The site on the target, an F5/8 type C domain-containing protein from the Terrabacteria group, posed a mixed chemical problem. It consisted mostly of loops in which acidic side chains lay among aromatic and aliphatic ones, so a binder had to accommodate both charge and nonpolar surface. The starting design was a 69-residue minibinder with two helices. All structures and binding outcomes described here were computed, not measured.

Target sequence: MRESQTAVLERGAILHDQLATEPFEVAWADQARWFVQFLTPDDAEVTITVQVSPDGLTWVDHEITPRVVVADGMTTVPVSDLGHWIRLVLRRTGGSNPPLTRIYLTLKE

Starting design: NELLKFHIRRALRRLKQAVSVRLRRQIERIHAENIARGNGNAEEIYDRLRDFLLAVRGFFDRLIEIVAQ

This is the structural model for those sequences.
């Protein structure tokens, strides 16, 4: 029997300038996929960067090219080669009304 | 039985995650306070706390491994 999990890392956070999700331990998982949902749309561009860590304290960017999206709707980022700890960093540029943001992490063993 | 093992491993992984988050927050709080006070040992203390966090995680990993057998 294989474990799976949907974790809600941000239920509803206003993305002012930048946010980083809490570190999530993923050493048990084979597959990971982030979902970022902008509950209130904005014209802003949001840069989505996946980071990895050996200990959840010191971080480096994953090899995945950061994804740039408009702060509207839902977007997804698959992650291979997870390591032990992952997080997502969102950085907003432009826009008028900082979006209310929800972030999910889905994991499969 | 295999179903019981599955649920125990899942519970241990979730507990590991919860404990790790709480310890990390406390470690970062202590480090920030030490930096603000100008404590000359701030980085040494941070390294010791990191080693403790890693030891706690190692304990969970050993339990999970035992249950997987």

## Mutant 1: Q17L

The Q17L mutant, built from the starting design, was predicted to be the weaker binder. Gln17, on binder helix 1, had hydrogen-bonded to the backbone of target Pro23 and Glu25 and rested against Phe24. Leucine cannot form those bonds, which may explain why no reliable binding pose emerged.

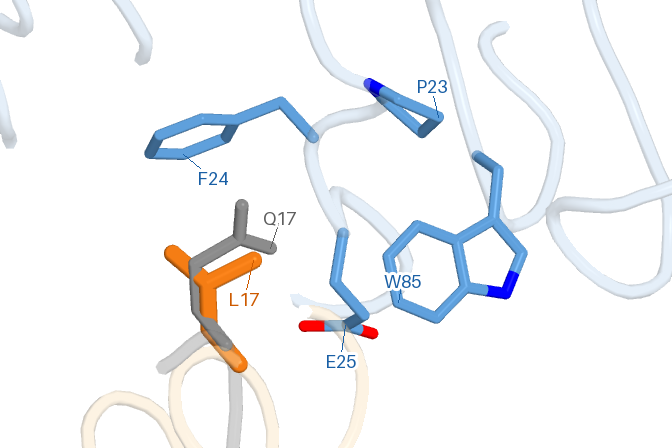
Q17L is shown with the old side chain in gray, the new one in orange, and target Pro23, Phe24, Glu25 and Trp85 in blue. Throughout, dashed lines are the polar contacts of just the one model drawn; the text counts only contacts that most of the models share.

## Mutant 2: R50Y

Upon R50Y, the complex was predicted to form less readily. On helix 2, tyrosine touched target Leu57 as arginine had. The cost may have arisen elsewhere: despite some new contacts, binder Arg13, Ser20 and Arg24 parted from target Glu109, Trp85 and Leu57, respectively.

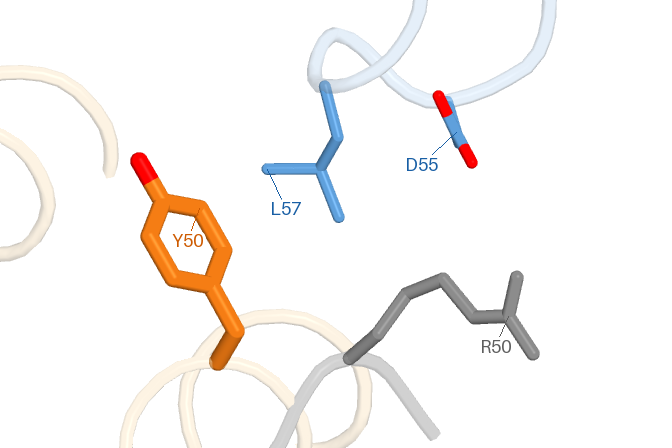
R50Y is shown with target Asp55 and Leu57.

## Mutant 3: R57Q

Introduced into helix 2, R57Q improved predicted binding. Glutamine kept arginine's contact with target Trp85 and added a hydrogen bond to the backbone of target Asp55, a plausible source of the gain. Binder Arg14 also paired with target Glu3, and binder Lys16 with target His84, although the salt bridge from Arg13 to target Glu109 was lost. This mutant became the working design.

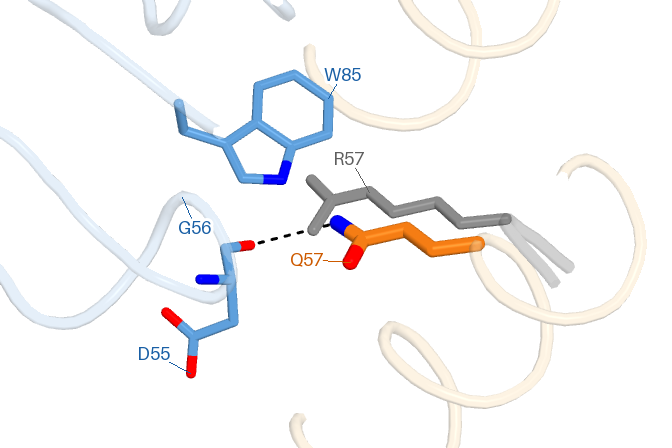
R57Q is shown with target Asp55, Gly56 and Trp85.

## Mutant 4: Q17Y

The Q17Y mutant performed worse than the working design in the predictions. Tyrosine lay against target Phe24, Glu25 and Trp85 and kept the backbone hydrogen bond to Pro23, but not the one to Glu25. The added packing apparently did not compensate.

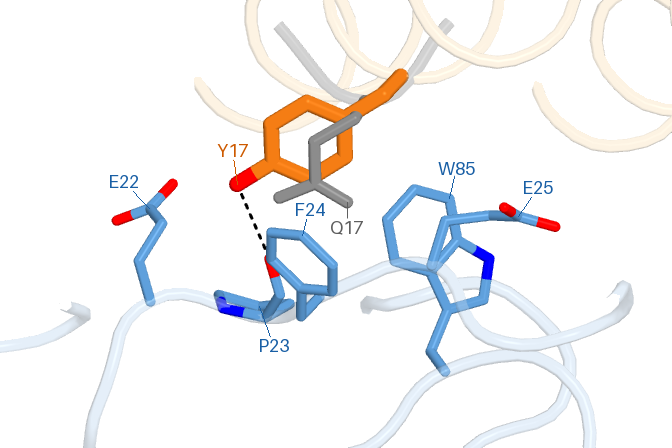
Q17Y is shown with target Glu22, Pro23, Phe24, Glu25 and Trp85.

## Mutant 5: Q26R

If tested, Q26R was expected to come out level with the working design. Neither side chain at this helix 1 position engaged the target steadily, and the mutation was not kept.

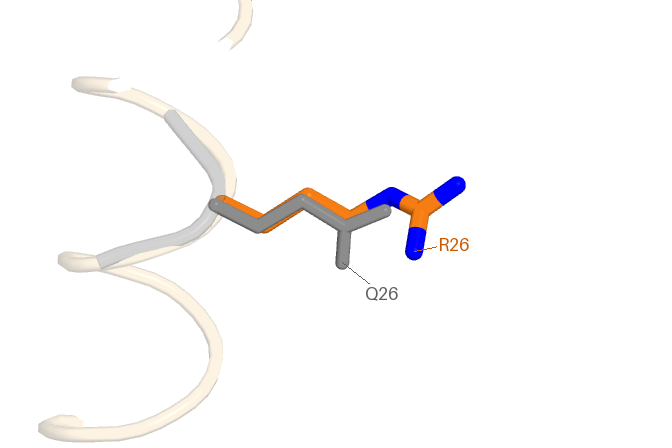
Q26R is shown, with no target residue near enough to draw.

## Mutant 6: Y46F

The Y46F mutant was modelled as neither a stronger nor a weaker binder. On helix 2, tyrosine had only grazed target Leu57, whereas phenylalanine settled against it. The closer contact brought no evident benefit, and Tyr46 stayed.

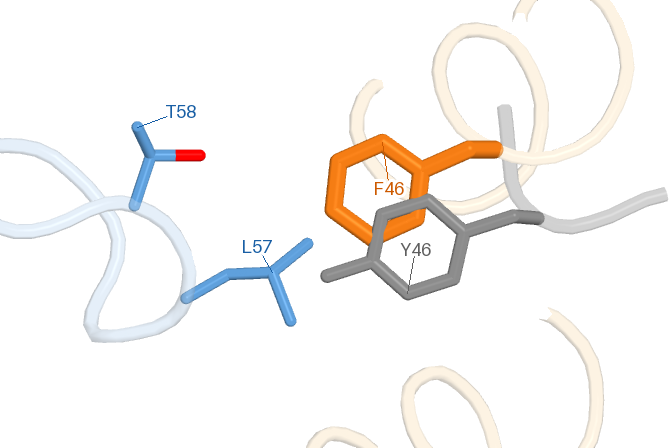
Y46F is shown with target Leu57 and Thr58.

## Mutant 7: Q17V

With Q17V, the complex was predicted to form far less readily. The binder could not be placed with confidence. Valine is short and nonpolar, so losing glutamine's hydrogen bonds to the target backbone was a likely cause.

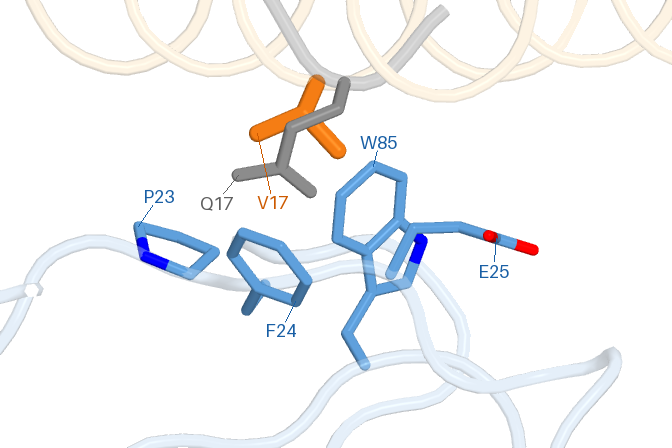
Q17V is shown with target Pro23, Phe24, Glu25 and Trp85.

## Mutant 8: N41S

Introduced into the binder's loop, N41S was neutral for predicted binding. Neither asparagine nor serine made lasting contact with the target, and the working design was unchanged.

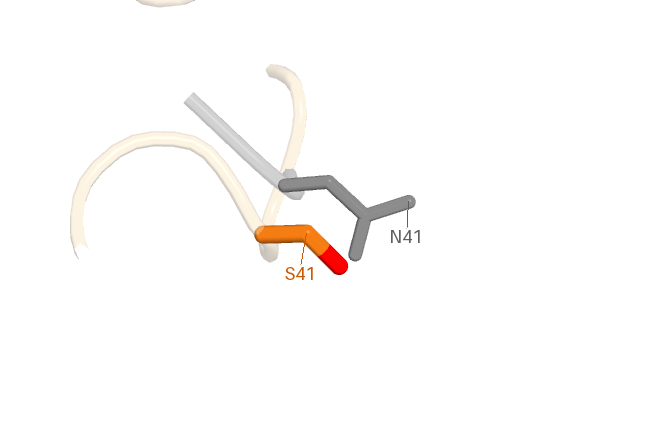
N41S is shown, with no target residue within drawing range.

## Mutant 9: Q17I

Against the target, Q17I was computed to perform far worse than the working design. Isoleucine contacted target Phe24, Glu25 and Trp85 but lacked glutamine's hydrogen bonds. The start of helix 1 also lost contacts with target Met1, Arg2 and Glu3, and binder Asp61 approached the like-charged target Glu25. Packing again seemed a poor substitute for polar recognition.

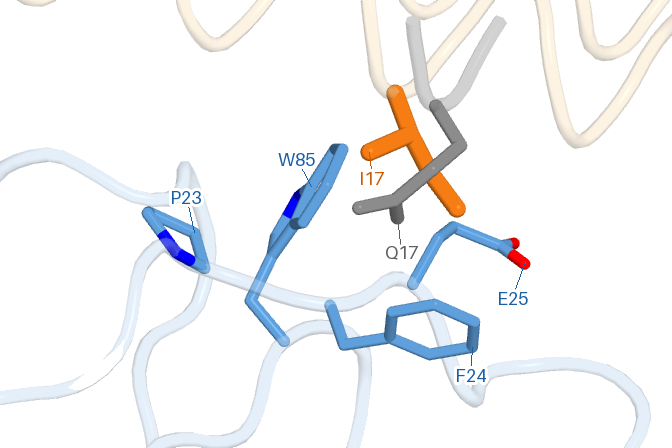
Q17I is shown with target Pro23, Phe24, Glu25 and Trp85.

## Mutant 10: R13F

R13F was expected to fall far behind the working design. Arg13, on helix 1, had formed a salt bridge with target Glu3 while lying against target Trp28. Phenylalanine offers no charge to pair with glutamate, a possible reason why its complex remained uncertain.

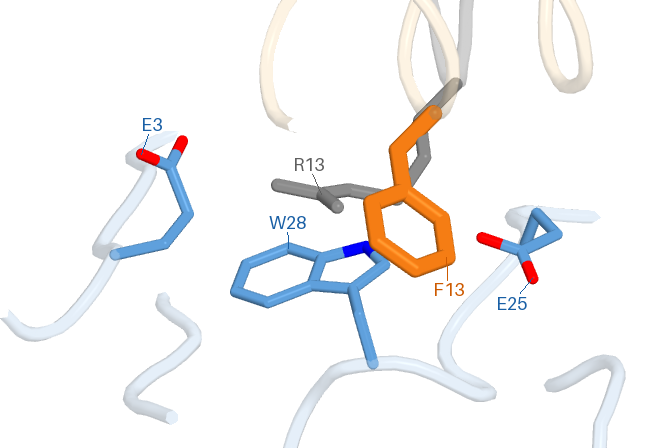
R13F is shown with target Glu3, Glu25 and Trp28.

## Mutant 11: R50E

The R50E mutant was predicted to bind more weakly than the working design. Glutamate retained the contact with target Leu57 but put a negative charge beside target Asp55, suggesting repulsion. Binder Gln17 also lost its hydrogen bond to target Pro23. Together with R50Y, this suggested that a positive charge suited the position.

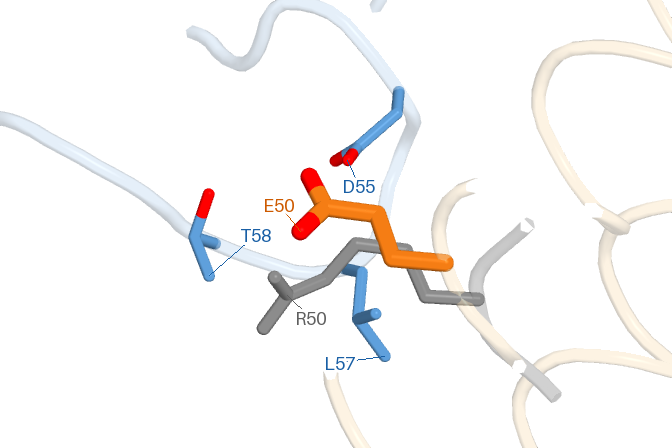
R50E is shown with target Asp55, Leu57 and Thr58.

## Mutant 12: Q17W

Upon Q17W, the modelled complex formed far less readily. No dependable pose was found. The bulky indole probably could not reproduce glutamine's bonds to the target backbone, a shortcoming consistent with the other replacements here.

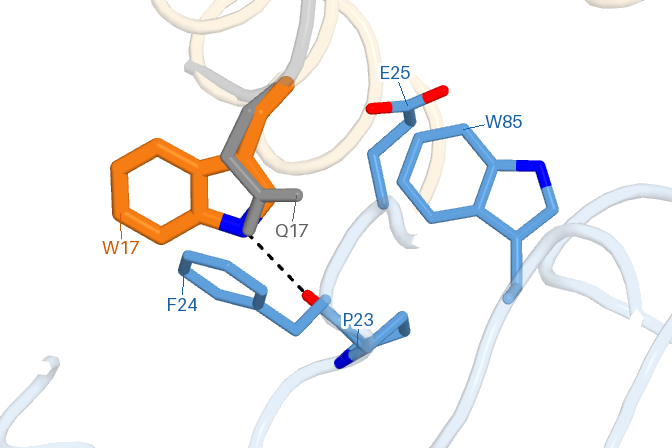
Q17W is shown with target Pro23, Phe24, Glu25 and Trp85.

## Mutant 13: R13V

R13V was a large setback for predicted binding. Valine preserved the contact with target Trp28 but not the salt bridge to target Glu3, and a new bridge from binder Arg9 to target Glu109 did not rescue it. As with R13F, arginine's charge and reach appeared to matter.

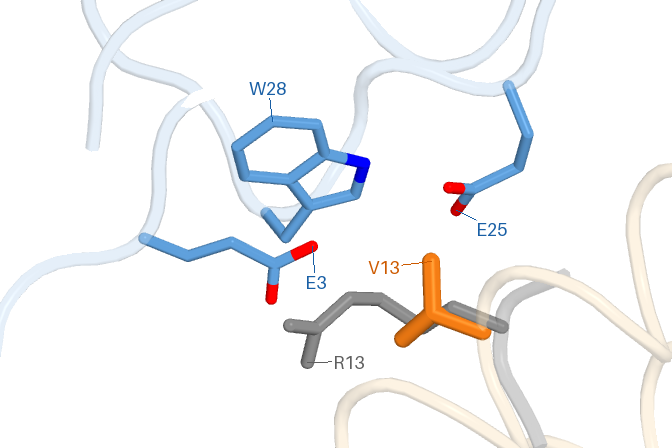
R13V is shown with target Glu3, Glu25 and Trp28.

## Mutant 14: K16D

The K16D mutant was predicted to perform far worse than the working design. Lys16, on helix 1, had made a salt bridge with target Glu25 and a hydrogen bond with target His84. Aspartate presumably turned attraction to Glu25 into repulsion, though the pose was too uncertain to confirm this.

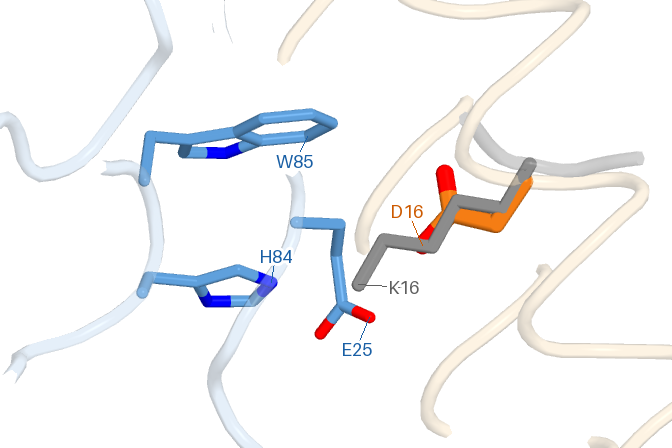
K16D is shown with target Glu25, His84 and Trp85.

## Mutant 15: F6V

If tested, F6V was expected to finish level with the working design. Phe6, early in helix 1, had covered target Met1, Arg2 and Glu3; valine no longer reached Arg2. Binder Arg10 and Arg14 also lost salt bridges to target Glu3, while some packing was gained elsewhere. The contacts did not clearly explain this tolerance, and Phe6 was retained.

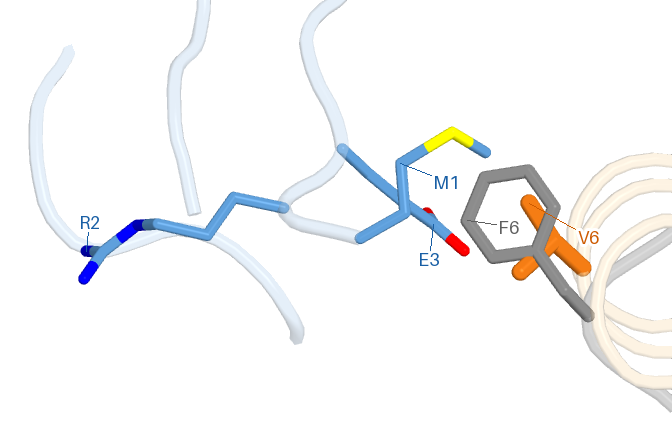
F6V is shown with target Met1, Arg2 and Glu3.

## Mutant 16: R24I

Built from the working design, the R24I mutant was predicted to be by far the stronger binder. Arg24, on helix 1, had formed a salt bridge with target Glu22 and touched Pro23 and Leu57, but it sat near the like-charged target Arg87. Isoleucine gave up the bridge and fitted against target Pro23, Gly56 and Leu57. Relief of repulsion and a better nonpolar match probably outweighed that loss. The mutation was carried forward.

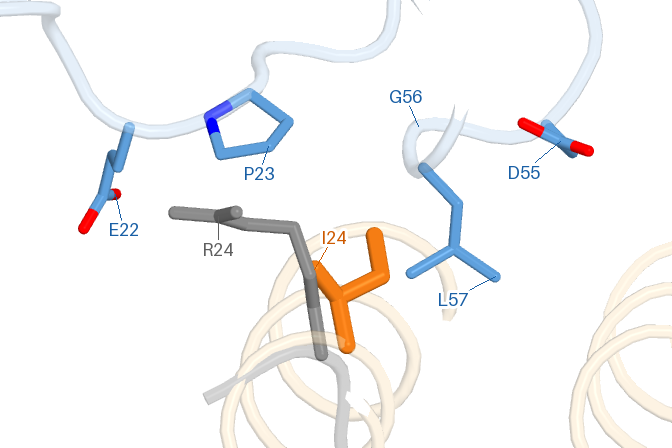
R24I is shown with target Glu22, Pro23, Asp55, Gly56 and Leu57.

## Mutant 17: E2Y

Upon E2Y, the complex was predicted to form about as readily as before. At the start of helix 1, neither residue held a persistent contact with the target, and the mutation was not adopted.

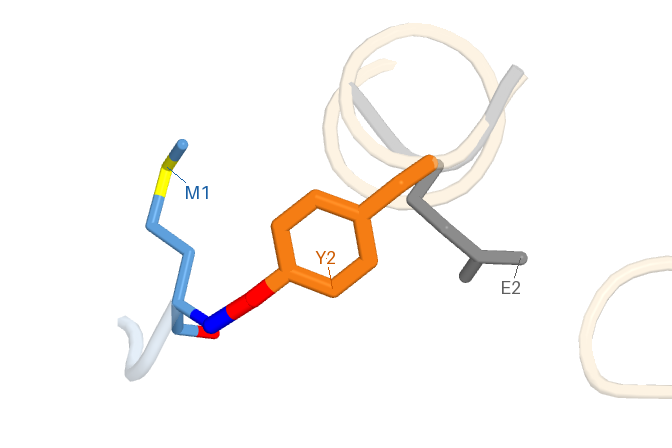
E2Y is shown with target Met1.

## What the predictions favored

The best design overall was R24I/R57Q, predicted to bind far better than the starting design.

Final design: NELLKFHIRRALRRLKQAVSVRLIRQIERIHAENIARGNGNAEEIYDRLRDFLLAVQGFFDRLIEIVAQ

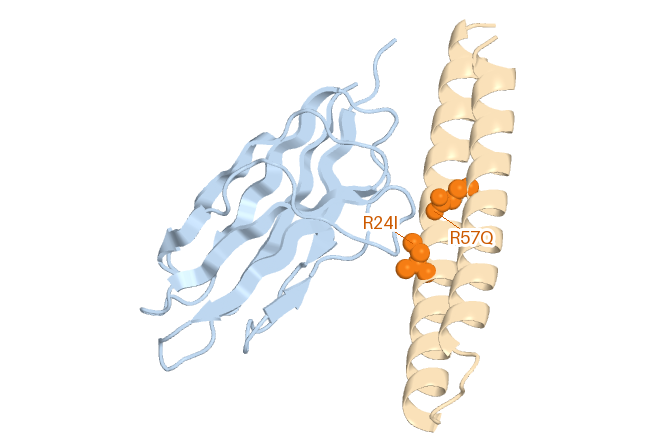
The final complex is shown with the target in pale blue, the binder in pale orange, and the R24I/R57Q side chains as orange spheres.

The predictions favored glutamine where the binder could reach the backbone of the target's loops: Gln17 for target Pro23 and Glu25, and Gln57 for target Asp55. They favored long, positive side chains opposite particular acids, with binder Arg13, Lys16 and Arg50 meeting target Glu3, Glu25 and Asp55, respectively. At binder position 24, they preferred nonpolar isoleucine against target Pro23, Gly56 and Leu57, even at the price of a salt bridge.

Binder positions 2, 6, 26, 41 and 46 each tolerated the one mutation tried, without predicted gain. The choices the predictions disfavored were aliphatic or aromatic residues at positions 13 and 17, acids at 16 and 50, tyrosine at 50, and arginine at 24, close to target Arg87.